Substitutions in a minibinder for an archaeal DUF488 protein

The starting design was a helical minibinder of 71 residues, set against the loops and nearby helical residues of a DUF488 domain-containing protein from Candidatus Bathyarchaeota archaeon. All structures and binding effects here were computed, and none was measured.

Target sequence: MVKVYTIGYAEREISDFINILKKHNVTVLVDIRRFPKSKYPAFEKENLKSILKKNGLKYVFLGESLGGFVKGGYEKYMKTQKFRDGFKVLLDLIEKETVMLMCREKKAKYCHRRFIANLLEKLGVKVIHL

Starting design: GVMDEIKKAAKEGDYMRVWELALFELKERKKAGLSLKEAAEILERVKKFLSPEYVRETGDEYVDEILRALQ

Folding the sequences together gives this model.
């Protein structure tokens, strides 16, 4: 069965975050934040990419296509071509890699990743929220 | 209005939707002359509709992101 993990970085130190990725044999972190910035420097997009690379992990940014903060709400946005193009990239990654989806919120229910997870489950992908 | 939609989203626990509604409303008010200082004050009021747990997790990051998006 194909699977994907999801995680939020809220209330996590970067070292603990990396250990979680390694524990689950994650090979690529997929960042789905519309705004990949953080007051915590390690979770700023370019810093995070560099830290992951030093730890043998890949970083892929899909926030421009899969990010939240969309006019009209996320469910309507999921019907757009921009979302569908990003989702295809995600599906290709899930087939080739052990993927972790990341945004800020600790709980998936507060985050747009819940909609992505629901769609993945409808397609037969097992989603594990960490 | 939009404040009613924000309160409804908050009551339903749809906290990302709260911030989305706030962002797009403040973009409209910015066109009408709202200052960034006034926007920040409104965002602090919006934050009070959210659970203390959620606010602890996210801190002021969404407030900062929305203010940057208004610039």
């Amino acid at each position: 069965m194909v699977k994907v993990y999801t995680i939020g970085y809220a209330e996590r130190e970067i070292s603990d975050f990396i250990n979680i990725l390694k524990k689950h044999n994650v090979t690529v972190l997929v960042d789905i934040r519309r705004f990949p910035k953080s007051k915590y420097p390690a979770f700023e997009k370019e810093n995070l990419k560099s830290i992951l690379k030093k730890n043998g992990l890949k970083y892929v940014f899909l926030g421009e296509s899969l990010g939240g903060f969309v006019k009209g709400g996320y469910e309507k946005y999921m019907k757009t071509q921009k979302f569908r193009d990003g989702f295809k990239v995600l599906l290709d990654l899930i087939e080739k890699e052990t993927v972790m989806l990341m945004c800020r919120e600790k709980k998936a229910k507060y985050c747009h990743r819940r909609f992505i997870a629901n769609l993945l489950e409808k397609l037969g992908v097992k989603v594990i929220h960490l | 209005g939009v404040m009613d939609e924000i309160k409804k989203a908050a009551k339903e626990g749809d906290y990302m939707r709260v911030w989305e509604l706030a962002l797009f409303e403040l973009k409209e008010r910015k066109k009408a002359g709202l200052s960034l200082k006034e926007a920040a004050e409104i965002l602090e009021r919006v934050k009070k509709f959210l659970s203390p747990e959620y606010v602890r997790e996210t801190g002021d990051e969404y407030v900062d992101e929305i203010l940057r998006a208004l610039q």

The binder's second helix lay over target Phe69, meeting it with Met16, Trp19, Glu20, Leu23 and Phe24. Its fourth and fifth helices faced a more polar patch around target Arg104 and Glu105. Each mutant was made from the running best, initially this design, and compared with it.

The first mutant combined Y15F, E57Q and E65K. Binder Tyr15 had touched target Tyr110, Glu57 lay near target Glu11 and Lys106, and Glu65 formed a salt bridge with target Arg104. Predicted binding strength was far lower than for the running best. Phe15 kept its contact and Gln57 found new hydrogen bonds, but Lys65 lost the salt bridge. That charge reversal was a plausible culprit, though it was not tested alone.

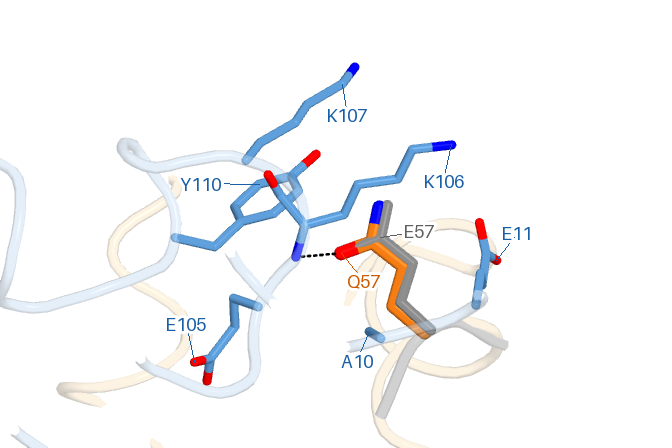
E57Q near target Glu11 and Lys106, with the old side chain gray, the new one orange and target residues blue. In every panel, a dashed line is a polar contact in that particular model; only those that persist from model to model count as bonds in the text.

Y54F removed the hydroxyl from binder Tyr54, which hydrogen-bonded to target Glu105 and rested against both it and Tyr110. This made for a worse predicted binder. The ring kept both neighbours, suggesting that the missing hydrogen bond mattered.

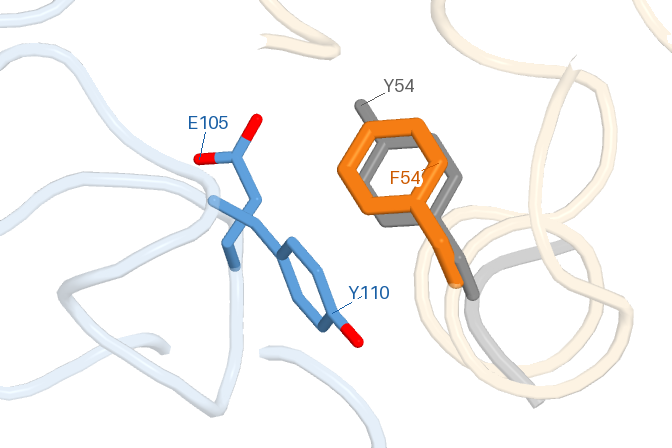
Y54F beside target Glu105 and Tyr110.

T58V changed a binder loop threonine that leaned on target Arg104. With it, the modelled complex was tighter, and this became the running best. Val58 also reached target Glu105, although binder Arg56 lost its salt bridge to target Glu11. Valine is about threonine's size, so a methyl in place of the hydroxyl may have better suited the hydrocarbon stems of Arg104 and Glu105.

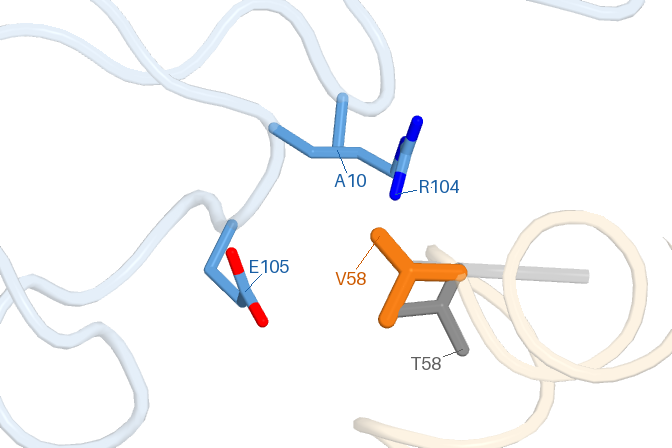
T58V among target Ala10, Arg104 and Glu105.

E57R reversed the charge of binder Glu57, which touched target Lys106 and the likewise negative Glu11. The predicted change in binding was a large decrease. Arg57 did form a salt bridge with Glu11, but it left Lys106, and contacts with target Tyr9 and Lys37 were lost elsewhere. Accommodating the long side chain may have cost more than the charge pair returned.

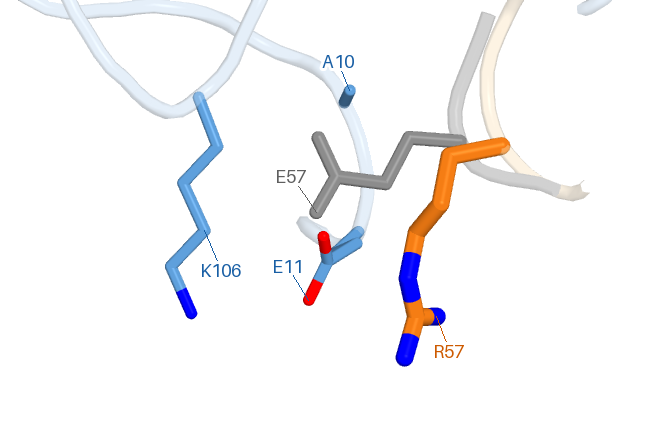
E57R with target Ala10, Glu11 and Lys106.

E65D shortened the binder glutamate that touched target Phe35 and paired with Arg104. Computed binding strength was higher, and the substitution was carried forward with T58V. Asp65 kept both interactions, binder Ala69 reached Phe35, and binder Glu57 gained a hydrogen bond to the backbone of target Lys106. The shorter acid perhaps let the helix settle closer.

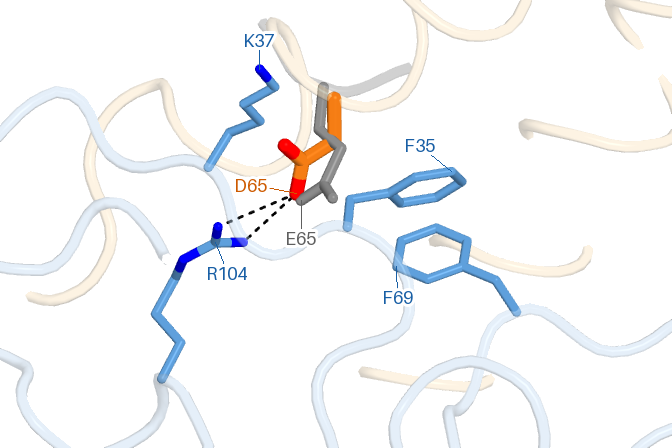
E65D near target Phe35, Lys37 and Arg104.

D65N then neutralized that aspartate, the partner of target Phe35 and Arg104. The result was expected to be a worse binder. Asn65 still met Phe35 but made no salt bridge. Since the two side chains have nearly the same shape, charge was the likely difference.

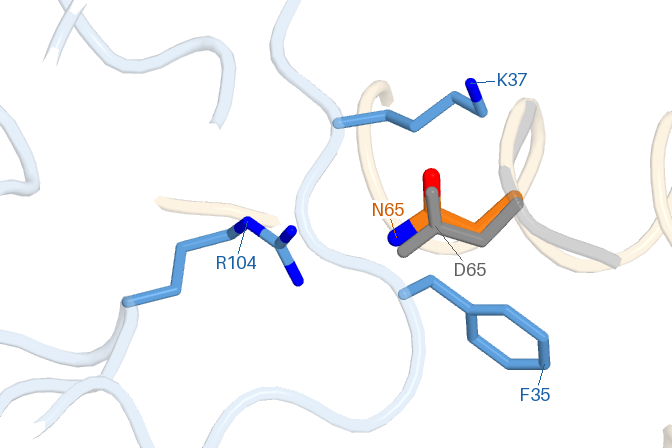
D65N beside target Phe35, Lys37 and Arg104.

I66Y replaced a binder isoleucine in contact with target Phe69. When it was introduced, the predicted complex was much weaker. Tyr66 lay against target Phe35 instead, and binder Glu61 lost its close fit against target Ser38. The larger ring probably could not occupy the isoleucine's place.

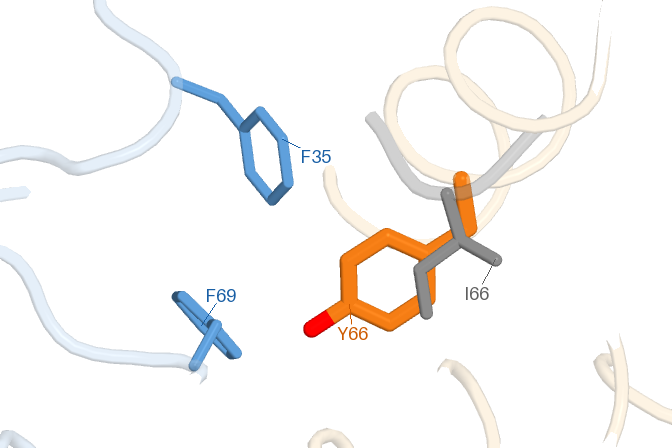
I66Y with target Phe35 and Phe69.

E61S trimmed binder Glu61, which hydrogen-bonded to target Tyr9, Ser38 and the Lys39 backbone while forming a salt bridge with Arg104. Predicted binding decreased. Ser61 retained only a simple contact with Arg104, apparently lacking both the reach and the charge to hold the network together.

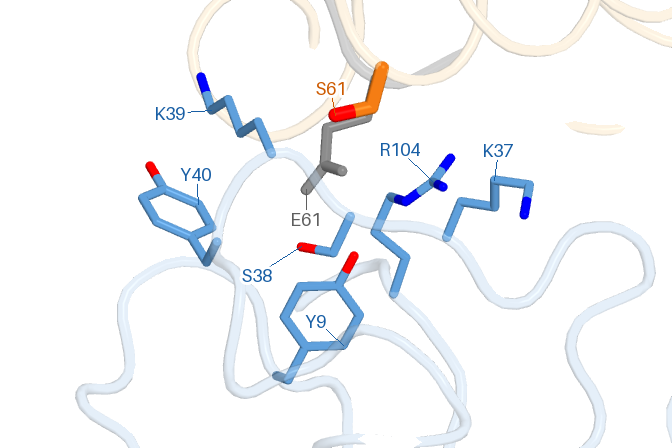
E61S among target Tyr9, Ser38, Lys39 and Arg104.

L23Y, D65E and R68A came together. Binder Leu23 had touched target Phe69, Asp65 paired with target Arg104, and Arg68 rested on target Lys37. Modelled binding strength fell far below the running best. Tyr23 and Glu65 kept their partners, while Ala68 had no consistent contact. Returning to glutamate undid an earlier gain, but the loss could not be divided among the three substitutions.

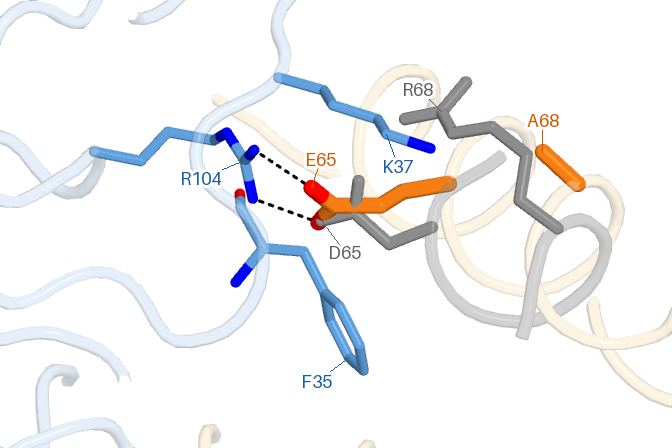
D65E and R68A near target Phe35, Lys37 and Arg104.

Y15E put an acid in place of the binder ring lying against target Tyr110. It made for a poorer predicted binder. Glu15 still touched Tyr110, but a flexible, charged side chain presumably offered that ring a less suitable surface than another aromatic did.

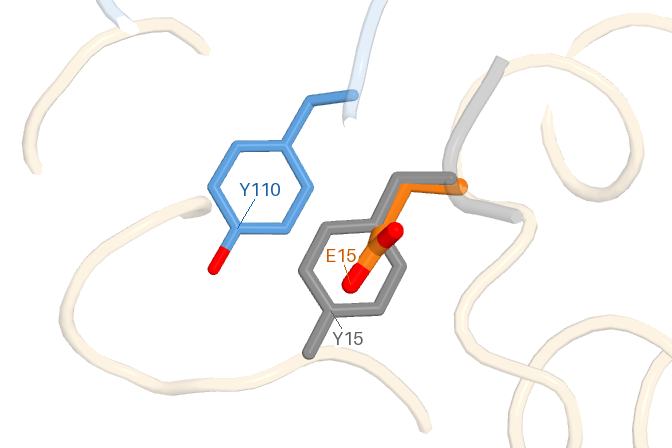
Y15E beside target Tyr110.

The next mutant combined D14W, Y15W and E57Q. Binder Asp14 had formed a salt bridge with target Arg114, Tyr15 touched target Tyr110, and Glu57 contacted target Glu11 and Lys106. With these substitutions the computed complex was tighter, and all three joined the running best. Trp14 spread over target Cys111, Arg114 and Phe115, and Trp15 added a hydrogen bond between its backbone and that of Tyr110. Gln57 bonded to the backbone of Glu11 and, through its own backbone, to target Tyr40. Broader nonpolar contact and relief of repulsion at position 57 could both have helped, but no substitution could be credited individually.

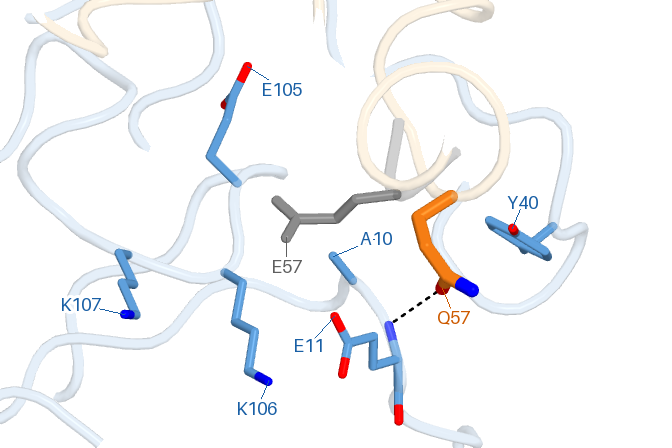
E57Q among target Glu11, Tyr40 and Lys106.

Y54N replaced the binder tyrosine that lay against target Glu105 and hydrogen-bonded to it. The predicted effect was a steep drop in binding. Asn54 made no lasting contact with the target. Together with Y54F, this suggested that the ring supplied reach and surface while the hydroxyl supplied the bond.

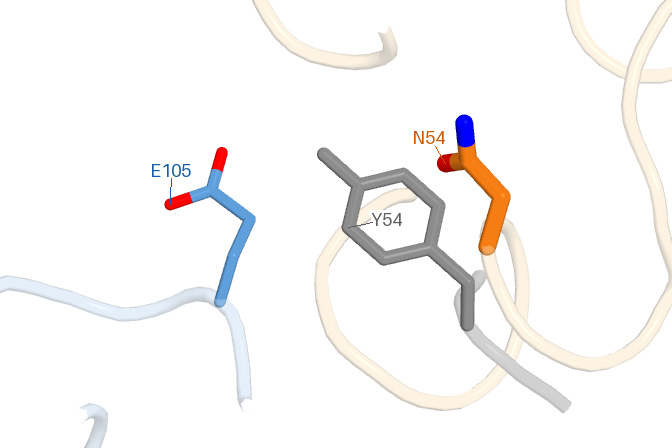
Y54N beside target Glu105.

V58Y enlarged the binder valine, by now nestled among target Tyr9, Ala10 and Arg104. Predicted binding strength was far lower than for the running best. Tyr58 reached target Glu105 and bonded to the Lys106 backbone, but binder Trp15, Arg56 and Gln57 each lost hydrogen bonding. The ring seemed too bulky for a site that suited valine.

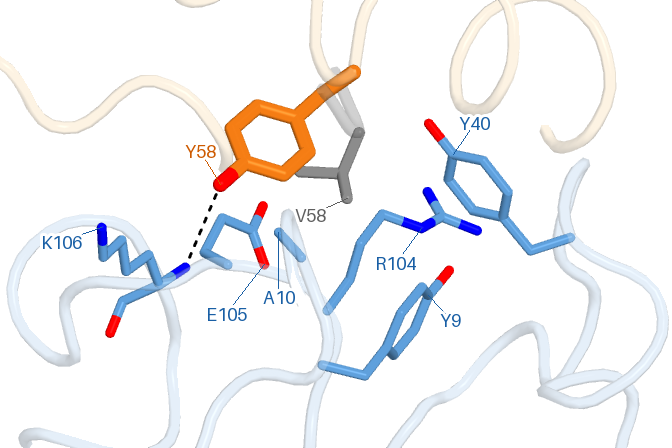
V58Y among target Ala10, Arg104, Glu105 and Lys106.

W15Y, E20K and Y54F were tried together. Binder Trp15 had met target Tyr110, Glu20 hydrogen-bonded to the backbone of target Phe69 and Val70, and Tyr54 bonded to target Glu105. The combination made for a much worse predicted binder. Its placement on the target was too uncertain for contacts to explain why. Y54F had already hurt alone, and lysine cannot accept hydrogen bonds from backbone amides as glutamate can, so both were suspects.

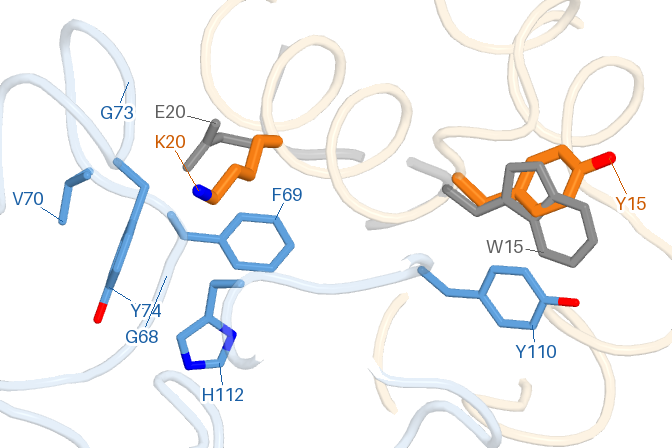
E20K and W15Y, laid onto the earlier design's pose, near target Phe69, Val70 and Tyr110.

R68Q changed the binder arginine resting on target Lys37. With glutamine there, the modelled complex was about as tight, and the running best kept Arg68. Gln68 hydrogen-bonded to Lys37, and binder Asp65 gained a salt bridge to the same lysine. These new interactions may simply have offset the arginine's contribution.

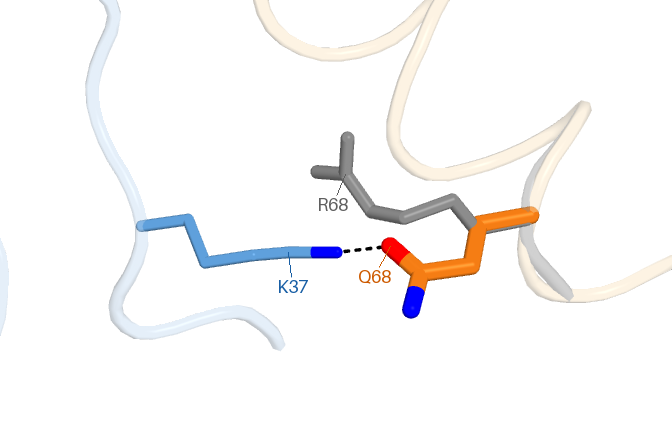
R68Q beside target Lys37.

Q57F replaced the binder glutamine that hydrogen-bonded to target Tyr40 and the Glu11 backbone. Computed binding decreased sharply. Phe57 still touched Glu11 but made neither bond, and neighbouring binder Val58 lost contact with target Tyr9 and Ala10. As with arginine, a large side chain here probably disturbed the local fit.

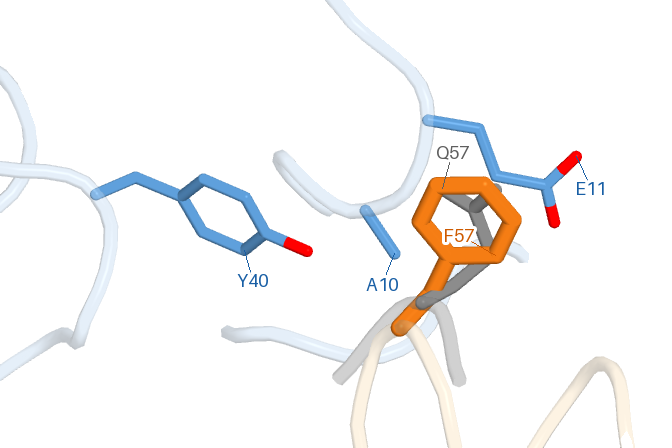
Q57F with target Ala10, Glu11 and Tyr40.

The overall best design carried D14W, Y15W, E57Q, T58V and E65D. It was predicted to bind far better than the start, with a confidently modelled interface.

Final design: GVMDEIKKAAKEGWWMRVWELALFELKERKKAGLSLKEAAEILERVKKFLSPEYVRQVGDEYVDDILRALQ

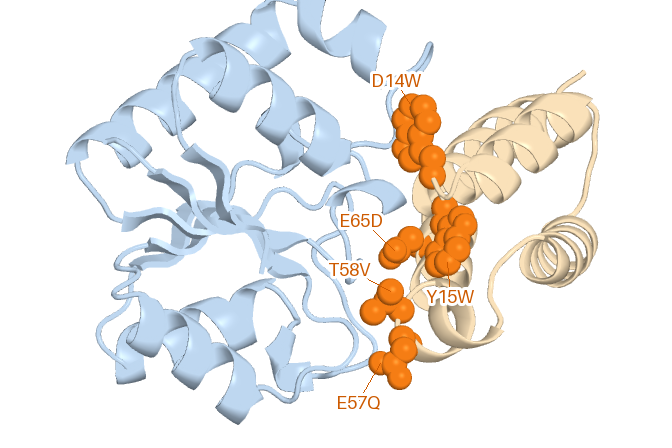
The final complex, with the target pale blue, the binder pale orange and side chains that differ from the start as orange spheres.

Taken together, the predictions favored a binder that met target Arg104 with two acids: glutamate at 61, long enough to reach target Tyr9, Ser38 and Lys39 as well, and the shorter aspartate at 65. They preferred a compact valine at binder position 58 and a tyrosine at 54, whose hydroxyl engaged target Glu105. Tryptophans at 14 and 15, over the target's Tyr110 to Phe115 stretch, and a neutral glutamine at 57 were favored as a set. Binder Met16, Trp19, Glu20, Leu23 and Phe24 still surrounded target Phe69, though none was tested alone, while position 68 accepted arginine or glutamine.

The predictions argued against removing the negative charge at binder position 61 or 65, trading the ring at 15 for an acid, or introducing arginine or phenylalanine at 57 or tyrosine at 58 or 66. At 57 and 58, even a new salt bridge or hydrogen bond did not rescue a bulky substitution that cost contacts elsewhere.